Designing a minibinder against ApaG

The target is the bacterial protein ApaG: MKALFSHALTTGPVTVRVSVSYLPEQSEPQRGRWFWAYHVRIENEGDQPVQLLTRRWIITDARGARHSVEGEGVVGEQPVIQPGASYDYVSGCPLATTSGAMQGSYRMVGADGVTFDVAIPHFALIAPAVET

The starting binder, a helical protein of 90 residues: SNAWKRMFLAVLKKILKQQKERDPNYPMTEETLEEVSGIIFGFDDEKYDALLRSMSEEQLEGLLKIFKDSGFNMVIYIEAIEEELERVRR

Here is the predicted structure of the unmutated complex.
């Protein structure tokens, strides 16, 4: 289980880790579709619970197009992450180019009701060269 | 294997259930979400555009909310919904 997460970024007591994989079986290059899966782990090393409320992603493609996606929760959940615990989820991103990048943030709330933003590390989306 | 289609659809259905608890008249059905998921993972962009054109403004807004809350960054498909909403609202 070495190198589970190649990207990490800490904001205050919260660390966000990301692992990304190109999925050839979920891609269709002949129709201009490339799909990546990403696994996110959110660790709370503080002494108070935190709850994920919203997320914002900024996604760029190889043509420089910039896409912003904002929504409530992740995968239909707004997890409460207890002190010393973590929360994991897996999701995906299709692009119309063979490469791109993702970055973003989560809006969290602590036990005191104060919200704060937690950064998601920037990571590249790279498909291997594919012959048609 | 379409494990990713099944995972995506399961998340969409979960969000739909949450929305219907808040609003029993929420303008979306499991049948439509099944159809959308099949079209997306079948890579049939023409069918996707046609399905969106058949939807009311309320249905488009409902689908957009579910997609945005899914956590799957379906940017291409989200943008298509937003473009159709802009067209319908003119």
């Amino acid at each position: 289980m070495k190198a589970l997460f190649s990207h990490a970024l800490t904001t205050g007591p919260v660390t966000v880790r990301v692992s990304v994989s190109y999925l050839p079986e979920q891609s269709e290059p002949q129709r201009g579709r490339w799909f990546w899966a990403y696994h996110v782990r959110i660790e709370n090393e503080g002494d108070q619970p935190v709850q994920l409320l919203t997320r914002r992603w900024i996604i760029t493609d190889a043509r420089g197009a910039r896409h912003s996606v904002e929504g409530e929760g992740v995968v239909g959940e707004q997890p409460v992450i207890q002190p010393g615990a973590s929360y994991d989820y897996v999701s995906g991103c299709p692009l119309a180019t063979t490469s791109g990048a993702m970055q973003g943030s989560y809006r969290m709330v602590g036990a005191d009701g104060v919200t704060f933003d937690v950064a998601i590390p920037h990571f590249a989306l790279i498909a291997p060269a594919v012959e048609t | 294997s379409n494990a990713w289609k099944r995972m995506f659809l399961a998340v969409l259905k979960k969000i739909l259930k949450q929305q219907k608890e808040r609003d029993p008249n929420y303008p979306m059905t499991e049948e439509t979400l099944e159809e959308v998921s099949g079209i997306i993972f079948g890579f049939d962009d023409e069918k996707y555009d046609a399905l969106l054109r058949s939807m009311s403004e309320e249905q488009l807004e409902g689908l957009l909310k579910i997609f945005k809350d899914s956590g799957f960054n379906m940017v291409i498909y989200i943008e298509a919904i937003e473009e159709e909403l802009e067209r319908v609202r003119r």

The site on ApaG spans several strands and their neighboring loops. The binder's first helix lies along target Leu23, Phe35, Val90 and the loop from Val75 to Glu77. A binder loop at positions 71 to 74 runs beside target Ser91 to Pro94 and reaches toward a largely hydrophobic patch of Tyr38, Trp57, Ile59 and Met102. The binder's fifth helix follows, meeting target His67, Val69, Leu95 and Ala96. Target Arg33 and Glu72 offer charged partners.

Every structure and effect described here comes from a computed prediction of the interface, with nothing measured. Each mutant is built on, and compared with, the incumbent, meaning the best design so far. Mutations are always in the binder.

1. Changing aspartate 45 to glutamate, valine 75 to arginine and glutamate 79 to threonine is predicted to be very damaging. Binder Asp45 pairs with target Arg33, binder Val75 rests against target Ile59 and His67, and binder Glu79 hydrogen-bonds to that histidine. The mutant has no reliable placement on the target. A long, charged arginine beside Ile59 is a plausible cause, but the mutations are not separated.

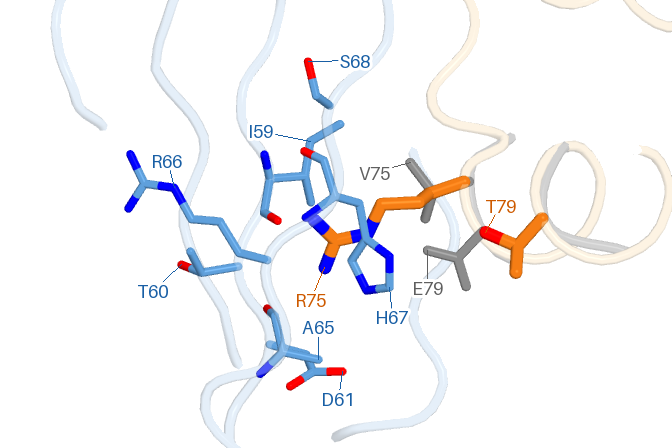
Valine 75 to arginine and glutamate 79 to threonine, laid onto the incumbent's pose near target Ile59 and His67, with old side chains gray, new ones orange and target residues blue. In every panel, a dashed line is a polar contact in that particular model; the discussion ignores those that don't recur across predictions.

2. With isoleucine 15 to glutamine, glycine 42 to tyrosine and phenylalanine 72 to glutamine, the binder is predicted to bind far more weakly. Binder Ile15 covers target Gly76, Gly42 grazes target Arg31, and Phe72 lies over target Ser91 and Gly92. The mutant cannot be docked with confidence. Making hydrophobic contacts polar could explain this, as could crowding at position 42.

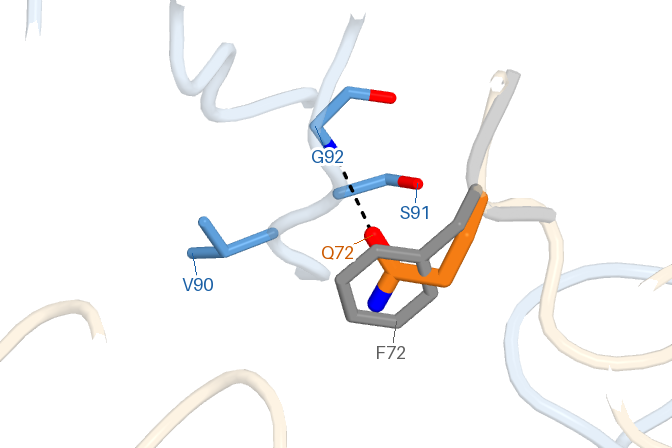
Phenylalanine 72 to glutamine, with target Val90, Ser91 and Gly92.

3. Isoleucine 76 to tyrosine is predicted to be helpful. Both side chains touch target Leu95 and Ala96, but the tyrosine trades target Arg33 for His67 and hydrogen-bonds to the Ala96 backbone. A ring with a polar tip seems to suit this mixed surface, even though binder Arg22 loses its salt bridge to target Glu72. This mutant becomes the incumbent.

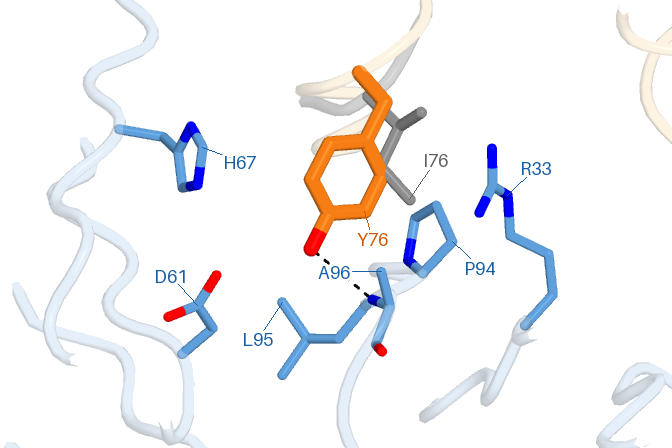
Isoleucine 76 to tyrosine, with target Arg33, His67, Leu95 and Ala96.

4. Lysine 65 to tryptophan is predicted to be severely harmful. The lysine forms a salt bridge with target Glu72, whereas the mutant has no dependable binding pose. The lost charge, the added bulk or both may be responsible.

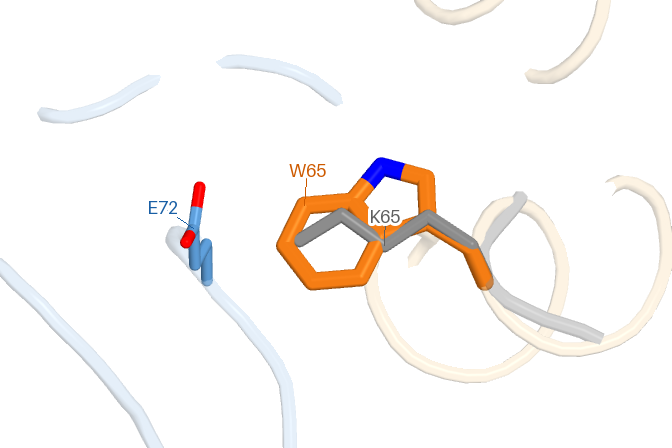
Lysine 65 to tryptophan, laid onto the incumbent's pose beside target Glu72.

5. Tyrosine 76 to tryptophan gives a mutant predicted to bind more weakly. The larger ring keeps target Leu95 and Ala96 and reaches Arg33 and Pro94, but gives up His67 and the hydrogen bond to Ala96. Extra surface apparently does not repay those losses.

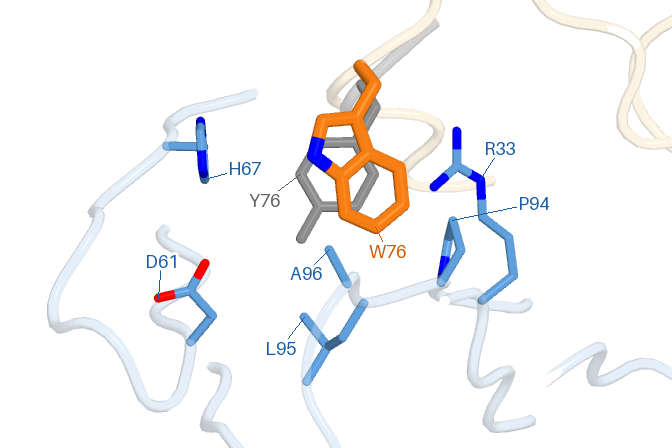
Tyrosine 76 to tryptophan, with target Arg33, His67, Pro94, Leu95 and Ala96.

6. Together, methionine 7 to phenylalanine, phenylalanine 41 to leucine and isoleucine 78 to valine are predicted to be highly damaging. Binder Met7 and Phe41 only brush target Val90 and Gln26, respectively, while Ile78 sits against target Val69. No convincing complex emerges. Each swap stays hydrophobic, which suggests that shape matters, whether at the interface or within the binder's core.

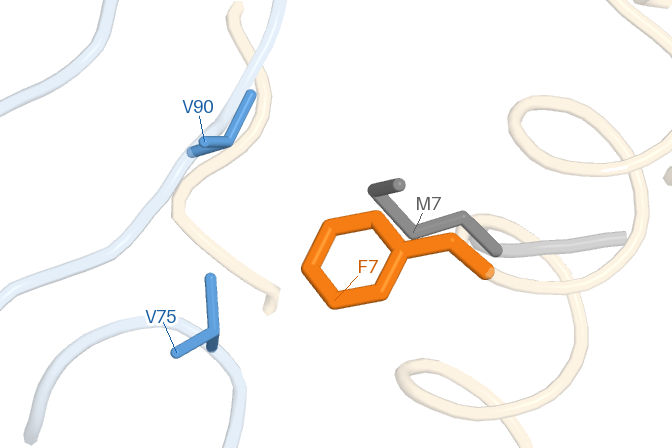
Methionine 7 to phenylalanine, with target Val75 and Val90.

7. Aspartate 45 to tyrosine is predicted to be harmful. The salt bridge to target Arg33 gives way to glancing contact with target Arg31, Gly32 and Arg33. The backbone of binder Ile40 gains a hydrogen bond to Arg33, but this arginine-rich loop seems better served by a negative charge.

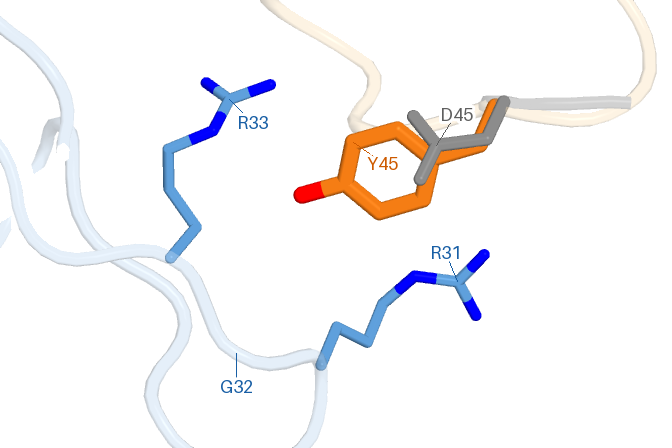
Aspartate 45 to tyrosine, with target Arg31, Gly32 and Arg33.

8. Much weaker binding is predicted for serine 70 to phenylalanine, asparagine 73 to glutamine and isoleucine 78 to leucine. In the incumbent, binder Ser70 and Asn73 make backbone hydrogen bonds with target Val75 and Gly92, respectively. Asn73 also bonds to target Tyr38, and binder Ile78 touches target Val69. The mutant's position is uncertain, perhaps because larger side chains disturb this close backbone approach.

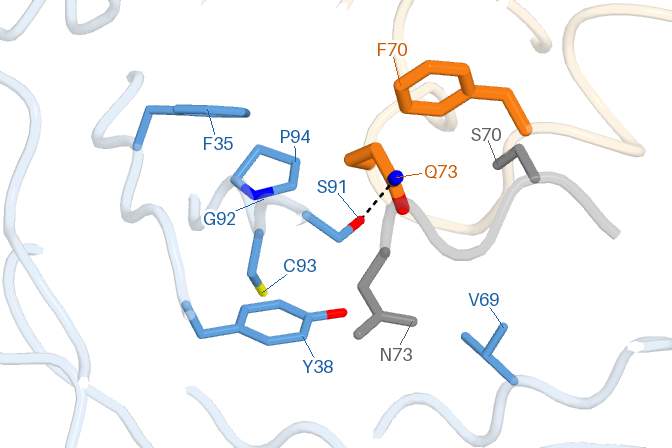
Asparagine 73 to glutamine and serine 70 to phenylalanine, with target Tyr38 and Ser91 to Pro94.

9. Lysine 68 to leucine is predicted to be advantageous. Either residue hydrogen-bonds to target Arg55 through its backbone, so the contacts do not explain the gain. Removing a positive charge near an arginine might help, as might steadying the binder's fourth helix. This mutant, which also carries Tyr76, is the new incumbent.

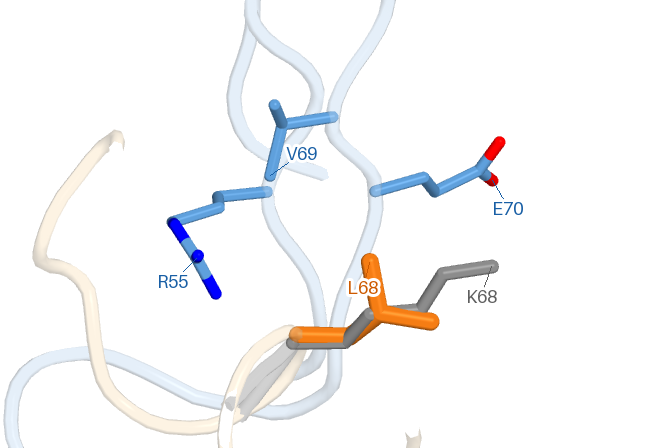
Lysine 68 to leucine, with target Arg55, Val69 and Glu70.

10. For aspartate 69 to tyrosine, the prediction is weaker binding. The aspartate hydrogen-bonds to the backbone of target Glu72, despite their like charges. Tyrosine removes that repulsion, lies against target Gly71 and Glu72 and bonds to the latter, but binder Lys65 loses its salt bridge to the same glutamate. That neighboring loss may outweigh the gains.

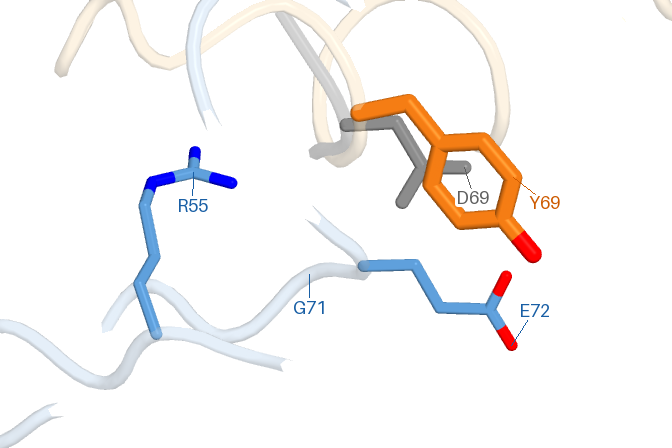
Aspartate 69 to tyrosine, with target Arg55, Gly71 and Glu72.

11. The combination of phenylalanine 43 to glycine, asparagine 73 to proline and glutamate 79 to serine is predicted to be tolerated, with no clear change. Glycine keeps the backbone bond to target Arg31 but sheds the ring's contacts with target Glu28, Arg31 and Arg33. Proline gives up the asparagine's hydrogen bonds and nestles against target Tyr38, Ile59, Gly92, Cys93 and Met102. Serine, like glutamate, only skims target His67. Gains and losses may be cancelling, and the incumbent stays.

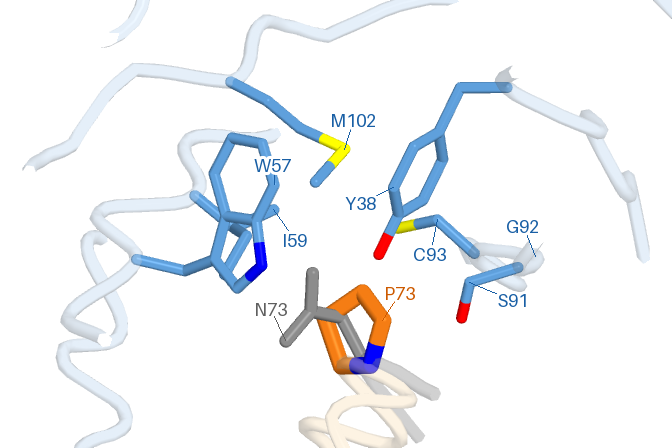
Asparagine 73 to proline, with target Tyr38, Ile59, Gly92, Cys93 and Met102.

12. Asparagine 73 to tyrosine is predicted to be very harmful. Compared with asparagine, the ring touches more of the target, adding Arg55, Val69 and Met102, and it hydrogen-bonds to Arg55 and Trp57 instead of Tyr38. However, binder Val75 loses contact with target Ile59. The ring is probably too large to let its neighbors settle, so more contacts need not mean a better fit.

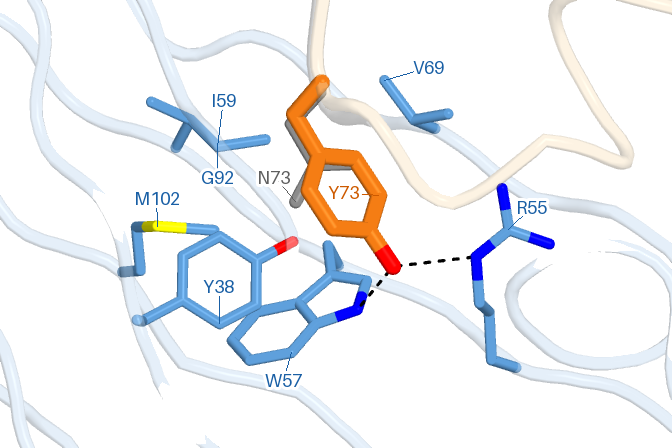
Asparagine 73 to tyrosine, with target Tyr38, Arg55, Trp57 and Ile59.

13. A mutant with valine 11 to threonine, phenylalanine 41 to tyrosine and tyrosine 76 to histidine is predicted to bind much more weakly. Binder Thr11 still meets target Val75, and position 41 remains peripheral. His76 holds no lasting contact, whereas the incumbent's tyrosine touches target His67, Leu95 and Ala96 and bonds to Asp61 and Ala96. Binder Phe72 also leaves target Gly92. Position 76 is the likeliest cause, though it is not isolated.

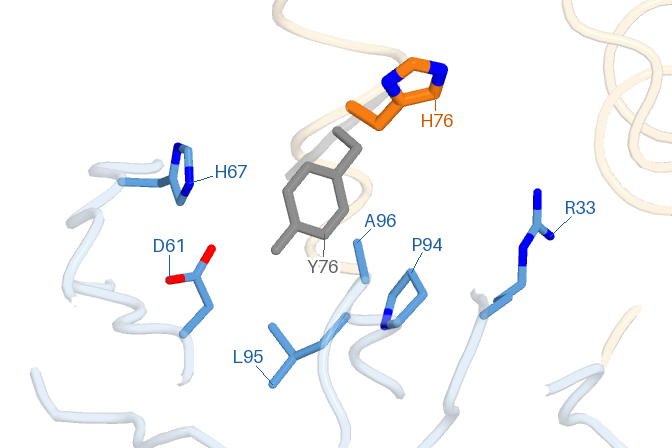
Tyrosine 76 to histidine, with target Asp61, His67, Leu95 and Ala96.

14. Asparagine 2 to glutamine, valine 75 to leucine and glutamate 79 to glutamine are jointly predicted to be damaging. Binder position 2 loses its hydrogen bond to target Gln26. Leu75 keeps target Ile59 and His67, and Gln79 bonds to His67. Nearby, binder Tyr76 loses target Asp61 and His67, and binder Tyr77 loses target Arg33, suggesting that the fifth helix sits less well.

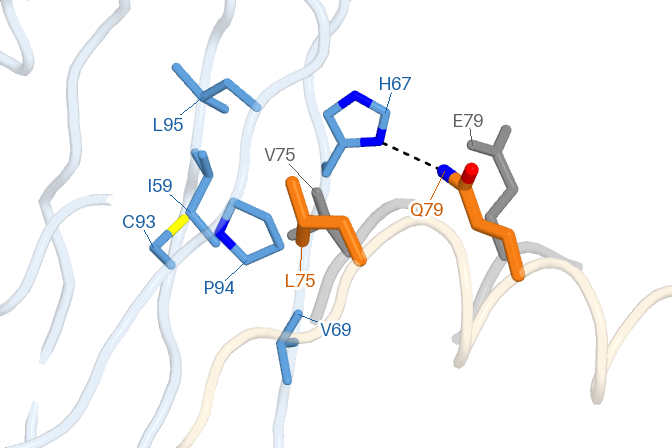
Valine 75 to leucine and glutamate 79 to glutamine, with target Ile59 and His67.

15. Valine 11 to methionine is predicted to be harmful. Both residues touch target Val75, but with methionine, binder Asn2, Ile15 and Ser70 lose their contacts with target Gln26, Gly76 and Val75, respectively. The longer side chain may prop the first helix away from the surface.

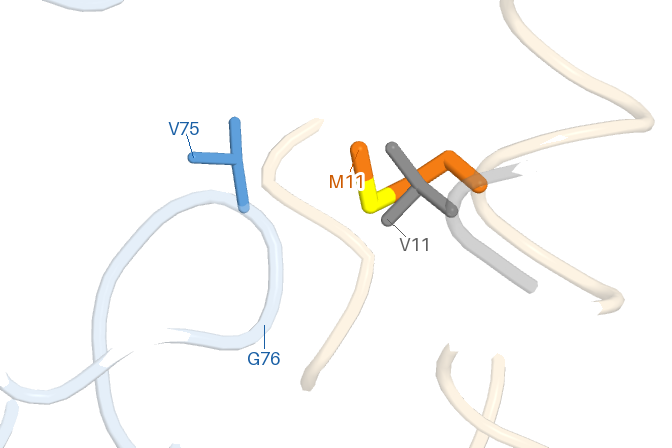
Valine 11 to methionine, with target Val75 and Gly76.

16. Combining glutamine 18 to methionine, lysine 65 to serine and serine 70 to threonine is predicted to be strongly damaging. Methionine cannot replace the glutamine's hydrogen bond to the backbone of target Gly76, and serine loses the salt bridge to target Glu72. Thr70 keeps its backbone bond to target Val75, although binder Lys14 loses its own bond to that residue. The missing polar anchors are a reasonable explanation.

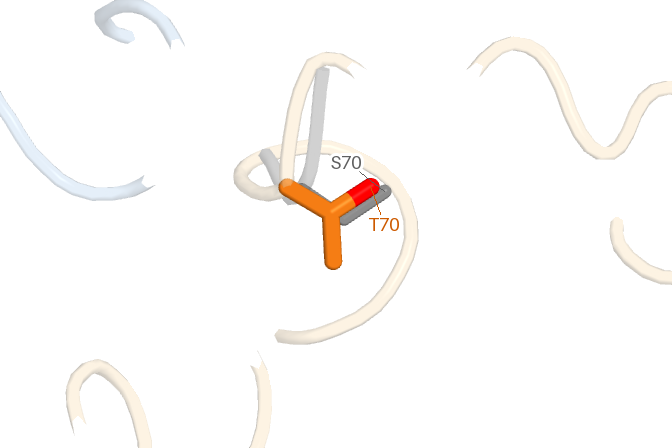
Serine 70 to threonine, with no target residue close enough to be drawn.

17. With asparagine 73 to proline, tyrosine 76 to isoleucine and glutamate 79 to serine, the binder is predicted to bind more tightly. Proline exchanges hydrogen bonds for a snug fit against target Tyr38, Trp57, Ile59, Gly92, Cys93 and Met102. The restored isoleucine drops the tyrosine's hydrogen bonds and returns to target Arg33, while Ser79 now bonds to target His67. Binder Phe43 and Tyr77 gain target Ser27 and Pro94, respectively, and binder Phe72 loses its backbone bond to target Ser91. No single mutation can take the credit, but the best residue at 76 may depend on its neighbors. This mutant becomes the incumbent.

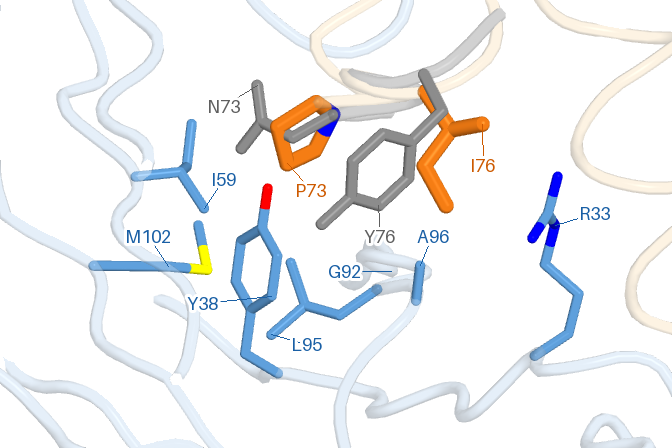
Asparagine 73 to proline and tyrosine 76 to isoleucine, with target Arg33, Tyr38, Ile59, Leu95 and Ala96.

18. Proline 73 to alanine is predicted to be harmless, leaving the outcome about level. Alanine touches less of the patch, keeping target Ile59 and Cys93, but its backbone hydrogen-bonds to target Tyr38 and Gly92, and binder Phe72 regains its bond to target Ser91. These bonds seem to offset the lost packing. The proline is retained.

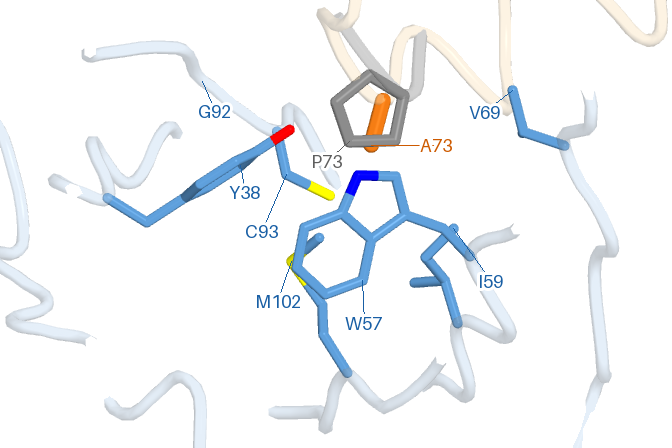
Proline 73 to alanine, with target Tyr38, Ile59, Gly92 and Cys93.

19. Isoleucine 78 to alanine is predicted to be severely damaging. Isoleucine leans on target Val69, while alanine reaches nothing consistently. The size of the effect suggests an important hydrophobic contact, and perhaps a role in holding the fifth helix in place.

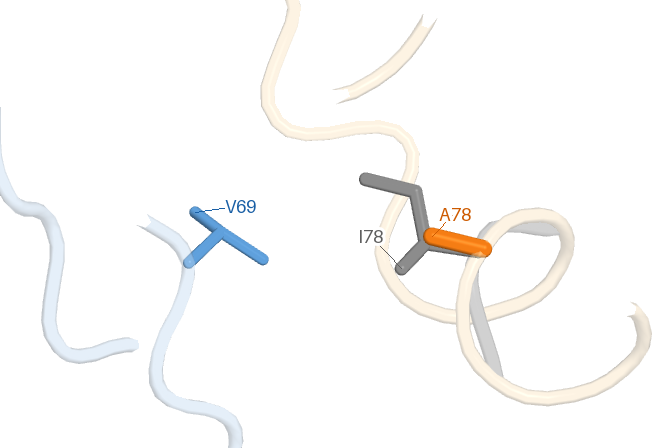
Isoleucine 78 to alanine, with target Val69.

The best design overall is mutant 17, which has a confidently modelled interface and is predicted to bind far more tightly than the start. It carries lysine 68 to leucine, asparagine 73 to proline and glutamate 79 to serine, with position 76 back at isoleucine.

Its sequence: SNAWKRMFLAVLKKILKQQKERDPNYPMTEETLEEVSGIIFGFDDEKYDALLRSMSEEQLEGLLKIFLDSGFPMVIYISAIEEELERVRR

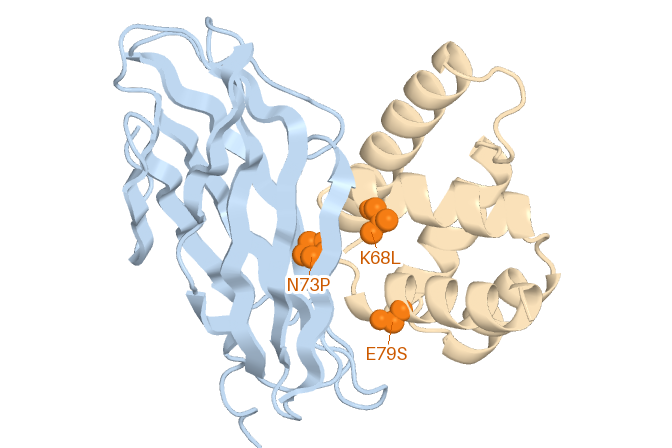
The final complex, with the target pale blue, the binder pale orange and side chains that differ from the start shown as orange spheres.

The predictions favor a binder whose loop and fifth helix fit closely against ApaG's strands. Binder position 73 does best with a compact residue, proline or alanine, in the patch around target Tyr38 and Ile59. Position 78 favors isoleucine against target Val69, and position 11 favors valine over methionine against target Val75. Position 76 accepts isoleucine or tyrosine beside target Leu95 and Ala96, depending on context. Leucine is preferred to lysine at 68, and serine at 79 can bond to target His67. Binder Trp4, Phe72 and Val75 also supply hydrophobic contacts, though none is tested alone.

Around this core, the predictions favor keeping binder Asp45 opposite target Arg33, and binder Lys65 and Asp69 beside target Glu72. They argue against replacing those charges with aromatic rings, placing tyrosine at 73 or tryptophan at 76, and trimming Ile78 to alanine.